A phenylalanine, set on a helix near a pair of leucines and a tyrosine, was the landmark of this site on the target, a Glycoside Hydrolase Family 24 protein from Gigasporaceae. The structures and the effects on binding described here all came from computation, and none was measured.

Target sequence: MEPMSSDDALNKFRSKLQTYEQHVRYYVKKSLNNDQFDALVSFAYNVGEEGIKNLANVINTNGFSEVRSKMAEYNKITDKNGAKVISNGLANRRTFEADMFESKITTCPGVSKNCNGGCKK

Starting minibinder, 94 residues: NKPKSKKELKKTLKRAKKVIKKLAKIYKKLKKEGDVDEEELSSLKLLIMLFQGFVYLLEDLISGIISFDSFFDDGYSGEFKNYYEFMELMNAFQ

That phenylalanine was the target's F13. The binder laid its second helix across it and on toward the target's D38, F96 and R93, with its fourth helix alongside. Each design was made from the best one so far, the reference, and compared with it.

The first design, S42T, changed a serine on the binder's second helix that hydrogen-bonded to the target's D38. Predicted affinity was higher, and this became the reference. The threonine only grazed the target's E21 and D38, but the binder's F71 now met the target's I77, and its E79 hydrogen-bonded to the target's N46. The benefit may therefore have been indirect.

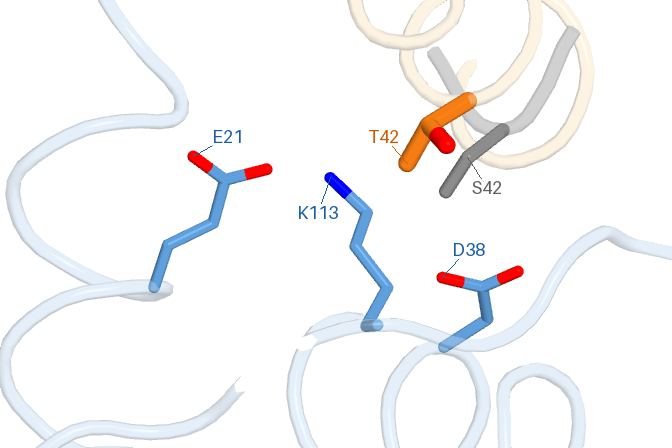
S42T beside the target's E21 and D38, with the old side chain in gray, the new one in orange and target residues in blue. Here and below, any dashes link polar atoms that lie close in one sampled model; the discussion ignores those that don't recur across predictions.

D74E lengthened an aspartate on the binder's third helix that lay against the target's K80. The prediction was essentially unchanged, and the reference stayed. Glutamate kept that contact and added a hydrogen bond to the K80 backbone, perhaps offset by packing lost elsewhere on the target's R14 and I77.

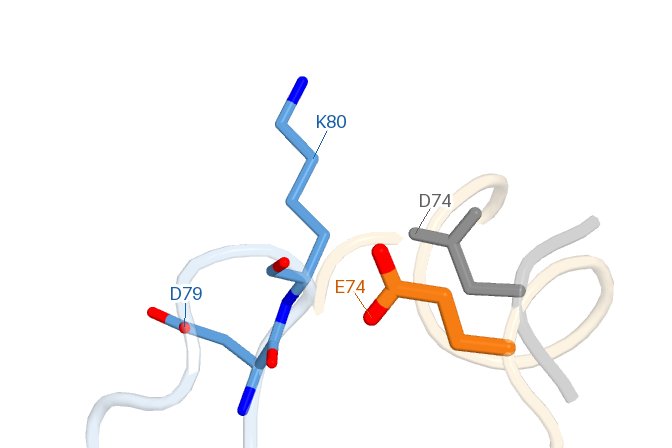
D74E with the target's D79 and K80, the old binder laid onto the new pose.

In a binder loop, I65V shortened an isoleucine that rested on the target's N88. This gave a predicted gain and was carried forward with S42T. The valine hardly reached N88, so that packing seemed dispensable, although the contacts did not explain the improvement.

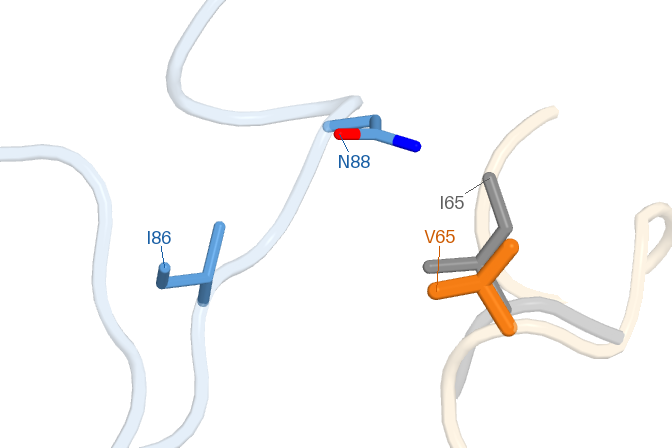
I65V near the target's I86 and N88.

L50N put an amide on the second helix, where leucine had packed against the target's F13, S42 and Y45. Predicted affinity fell. Asparagine still touched both rings and hydrogen-bonded to the target's R93, but it left S42, and the binder's K45 and M49 stopped packing on the target's D38. The new bond probably could not repay the loss of a fitted nonpolar side chain.

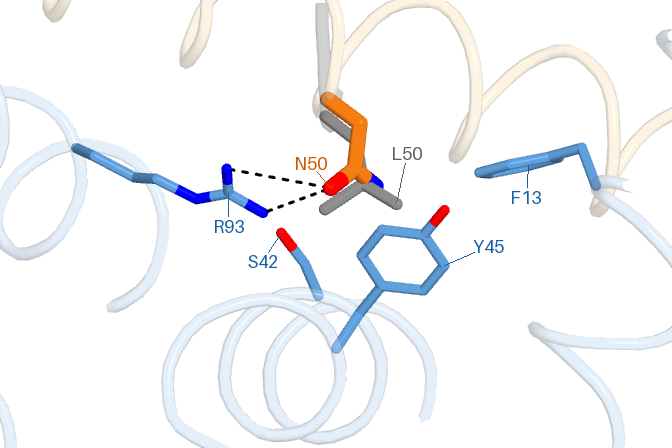
L50N among the target's F13, S42, Y45 and R93.

On the fourth helix, E79Q neutralized a glutamate that hydrogen-bonded to the target's N46 and lay against its I77 and L90. The result was a predicted loss. Glutamine retained only the L90 contact, suggesting that the carboxylate, the stronger hydrogen-bond acceptor, had held the side chain in place.

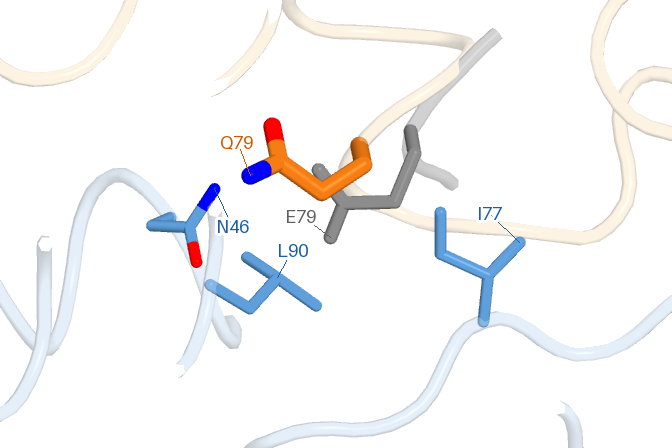
E79Q with the target's N46, I77 and L90.

Q52R introduced a positive charge on the second helix, at a glutamine touching the target's F96. Predicted affinity was lower. Arginine also lay on F96, but the binder's Y56 lost its contact with that ring. The longer side chain may have disturbed the shared packing, despite new contacts elsewhere with the target's P109 and R14.

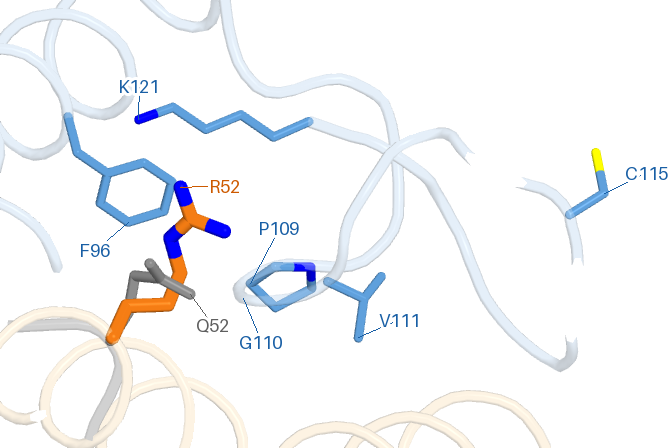
Q52R near the target's F96, P109 and G110.

L50F tried an aromatic ring in place of the leucine lodged between the target's F13, S42 and Y45. It brought a predicted loss. Like asparagine, phenylalanine kept F13 and Y45 but missed S42, so the position seemed to depend on leucine's shape as well as its hydrophobicity.

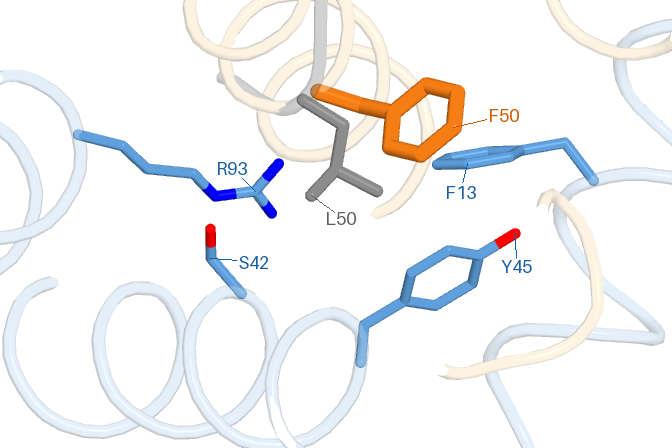
L50F with the target's F13, S42, Y45 and R93.

G53E added a side chain where the second helix had only a glycine, just brushing the target's R93. The predicted loss was large. The glutamate looked well partnered, with a salt bridge to R93 and a hydrogen bond to the target's N46, yet the binder's M49, L50 and Q52 lost contact with the target's D38, S42 and F96, respectively. Glycine had probably allowed a close approach that the added bulk prevented.

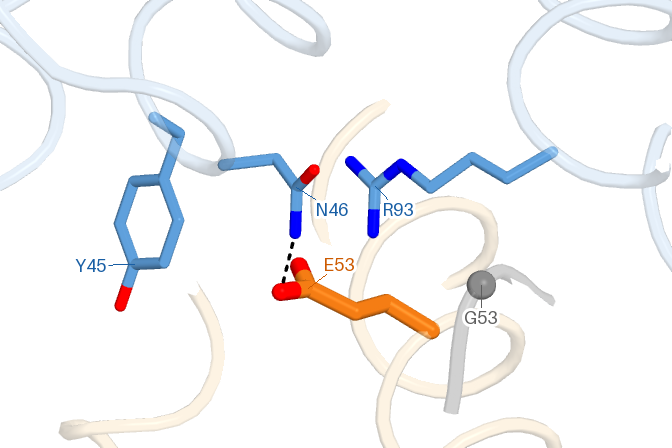
G53E facing the target's Y45, N46 and R93.

One turn along, Y56N replaced a tyrosine spread across the target's G89, N92, R93 and F96. Predicted affinity dropped sharply. Asparagine reached only G89, and the binder's M49, Q52 and D60 each lost packing too. The broad ring apparently both covered this surface and steadied its neighbors.

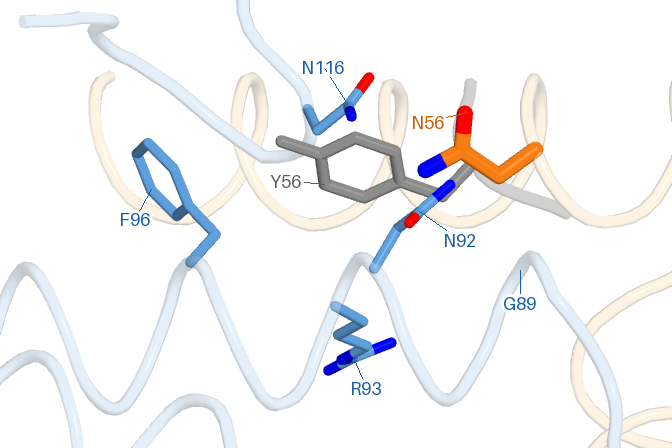
Y56N with the target's G89, N92, R93 and F96.

Near the start of the second helix, E40P exchanged a glutamate that formed a salt bridge with the target's R14. This design showed a predicted loss. Proline scarcely touched R14; the missing charge pair was the simplest explanation, though proline's constraint on the backbone could have contributed.

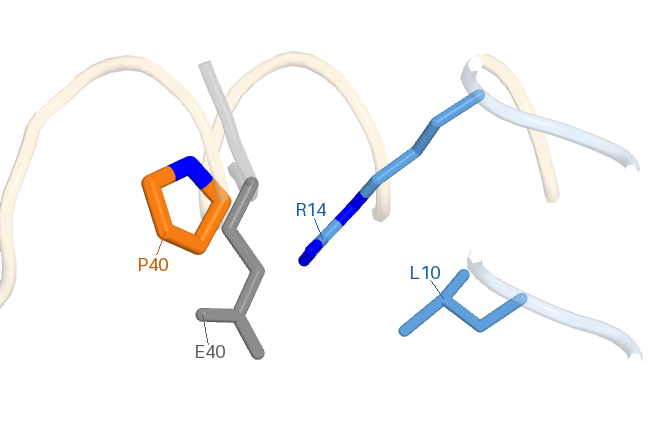
E40P near the target's L10 and R14.

S43R altered a binder serine that hydrogen-bonded to and lay against the same target arginine. Predicted affinity went down. The new side chain still touched R14 but brought two positive charges together, and the binder's K45 lost its salt bridge to the target's D38. Repulsion likely unsettled this end of the helix.

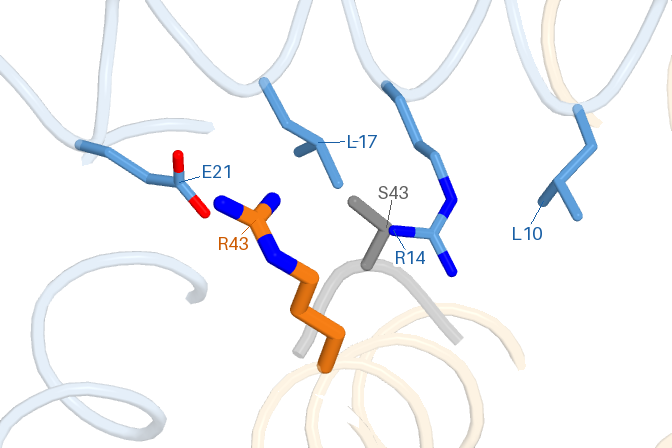
S43R with the target's R14, L17 and E21.

L47A trimmed a second-helix leucine that sat on the target's F13. A large predicted loss followed. Alanine made only glancing contact with the target's L10 and F13, and the bridge from the binder's K45 to the target's D38 again disappeared. A methyl group was presumably too small to cover the ring and seat the helix.

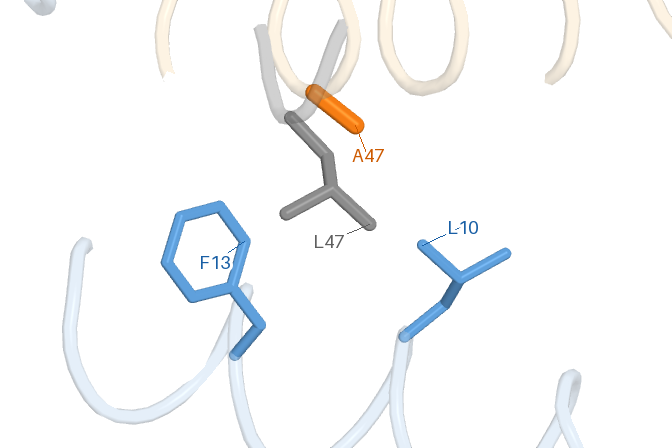
L47A opposite the target's L10 and F13.

On the binder's first helix, Y27L changed a tyrosine with no consistent target contact in the reference. Predicted affinity was lower. Leucine came just within reach of the target's C108, and the contacts offered no clear cause; the tyrosine may have supported the binder's own fold.

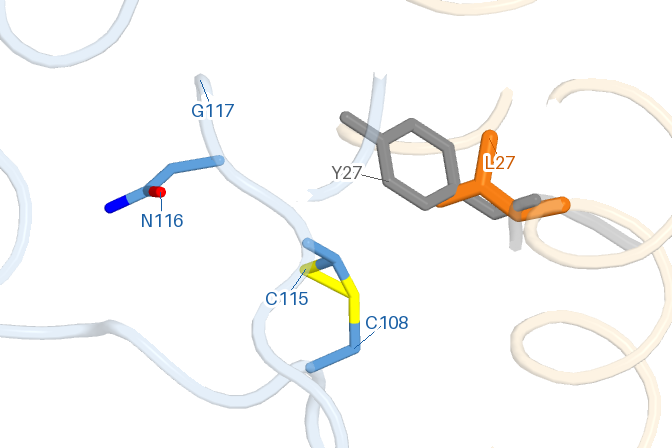
Y27L near the target's C108, C115 and N116.

K45D reversed the charge of a binder lysine that formed salt bridges with the target's D35 and D38 and packed on D38 and M100. The predicted loss was severe, and the binder shifted on the target. The aspartate hydrogen-bonded to the target's T107 but sat close to the like charge of D38. Turning attraction into repulsion at this acidic patch probably drove the move.

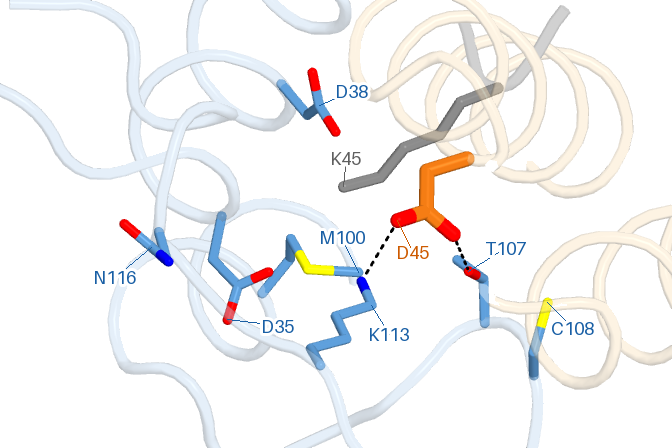
K45D with the target's D35, D38, M100 and T107.

I48L moved the branch point of a second-helix isoleucine that lightly touched the target's P109. Predicted affinity declined. Leucine found no stable partner, and the binder's Y56, D60 and I66 lost packing on the target's F96, G89 and S87, respectively. Even this small change of shape may have altered how the helix sat.

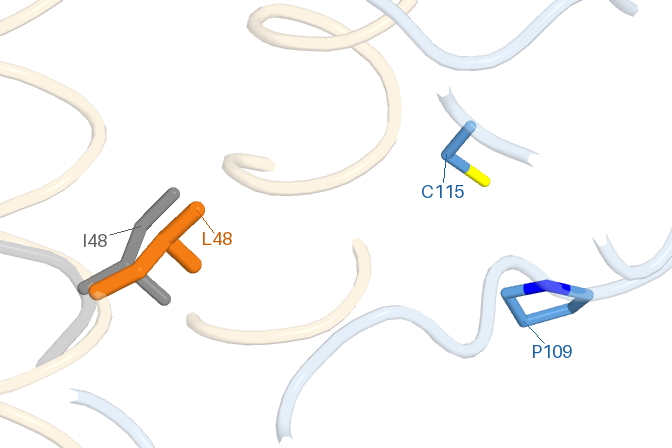
I48L near the target's P109 and C115.

D74N removed the charge from the binder aspartate that, in the current reference, lay against the target's K80 and formed a salt bridge with it. Predicted affinity stayed about level, and the mutation was not kept. Asparagine preserved the packing without the bridge. Together with D74E, this suggested that neither exact length nor charge mattered much here.

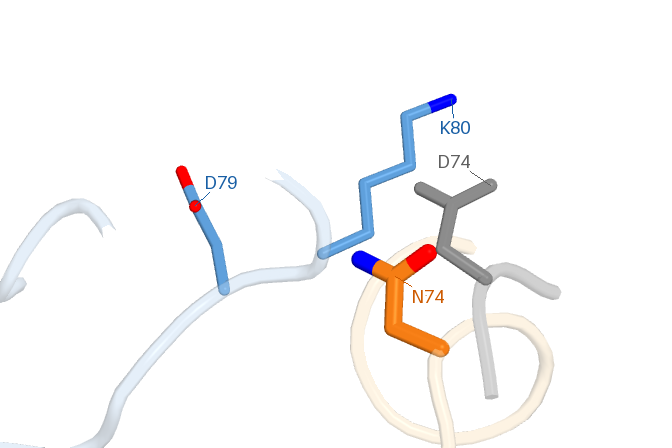
D74N beside the target's D79 and K80.

Near the binder's C-terminus, F93L replaced a phenylalanine that touched the target's S6, A9 and L10. There was a predicted gain, and the mutation joined S42T and I65V in the reference. Leucine packed only on L10. A smaller aliphatic side chain may have fitted this edge more comfortably, though the contacts alone did not show why.

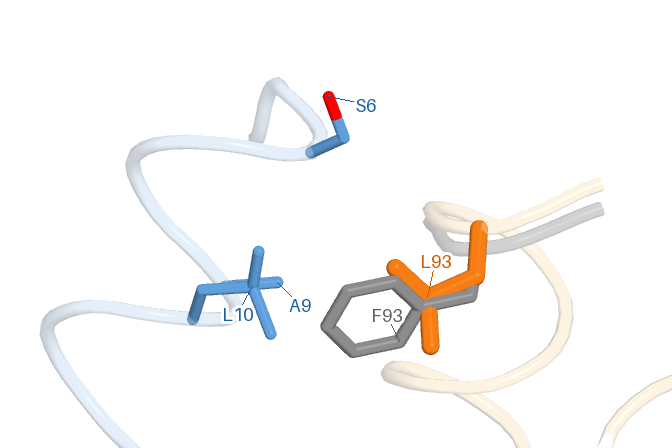
F93L against the target's S6, A9 and L10.

L46E placed an acid on the second helix, where leucine packed against the target's L17, D38, V41 and S42. Predicted affinity was lower than in the new reference. Glutamate kept most of that packing but lay close to the target's E21 and D38. Crowding carboxylates together over a partly nonpolar surface was probably costly.

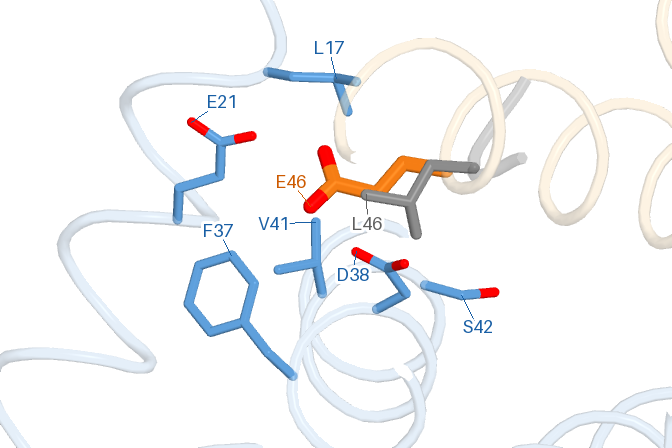
L46E among the target's L17, E21, D38 and V41.

E79Q was then tried on the reference carrying F93L, in which the binder's glutamate still hydrogen-bonded to the target's N46 and touched I77 and L90. It again gave a predicted loss. Glutamine only skimmed these residues, and the binder's K45 lost its bridge to the target's D38. The repeat supported the idea that the carboxylate secured this contact.

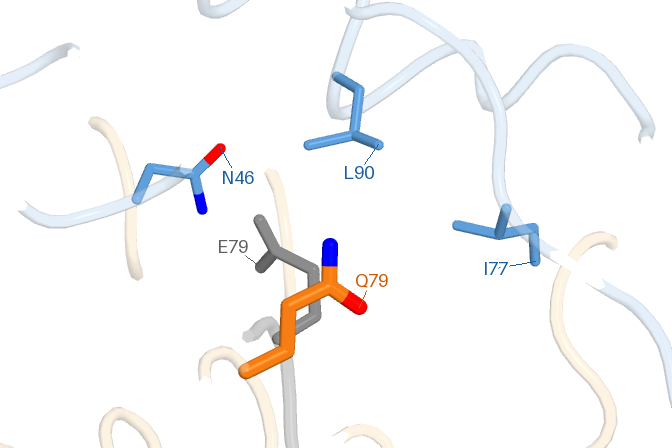
E79Q in the F93L background, with the target's N46, I77 and L90.

The best design overall was S42T+I65V+F93L, with a large predicted gain over the start and a confidently modelled interface.

Its sequence: NKPKSKKELKKTLKRAKKVIKKLAKIYKKLKKEGDVDEEELTSLKLLIMLFQGFVYLLEDLISGVISFDSFFDDGYSGEFKNYYEFMELMNALQ

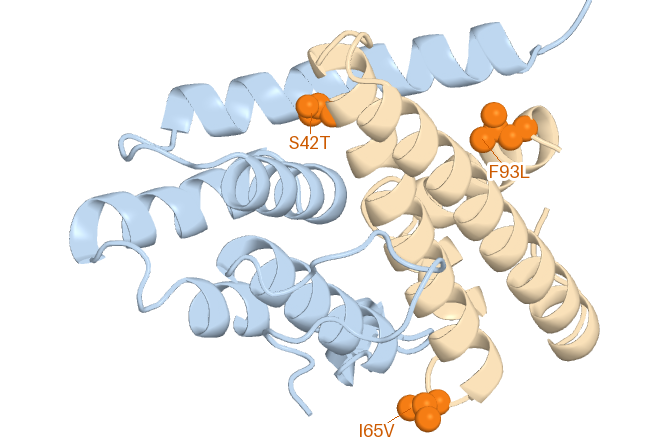
The final complex, with the target in pale blue, the binder in pale orange and the side chains that differ from the start as orange spheres.

Taken together, the predictions favored a binder whose second helix lay close against the target and carried the interface. Binder leucines 47 and 50 covered the target's F13, with leucine 46 on its L17 and V41. A lysine at binder position 45 answered the target's D35 and D38, a broad tyrosine at 56 covered the surface from its G89 to F96, and glycine at 53 left room beside its R93. Around this core, the predictions preferred binder glutamates at 40 and 79, facing the target's R14 and N46, and the original Y27, S43, I48 and Q52.

The predicted gains came from modest changes around the edges: threonine at binder position 42, valine at 65 and leucine at 93, while 74 tolerated both substitutes tried. The changes to avoid were acids beside the target's D38, a positive charge beside its R14, smaller side chains at binder positions 47 and 56, a polar or aromatic one at 50, and bulk at 53. Where a new hydrogen bond or salt bridge came at the expense of the helix's close packing, the predictions favored the packing.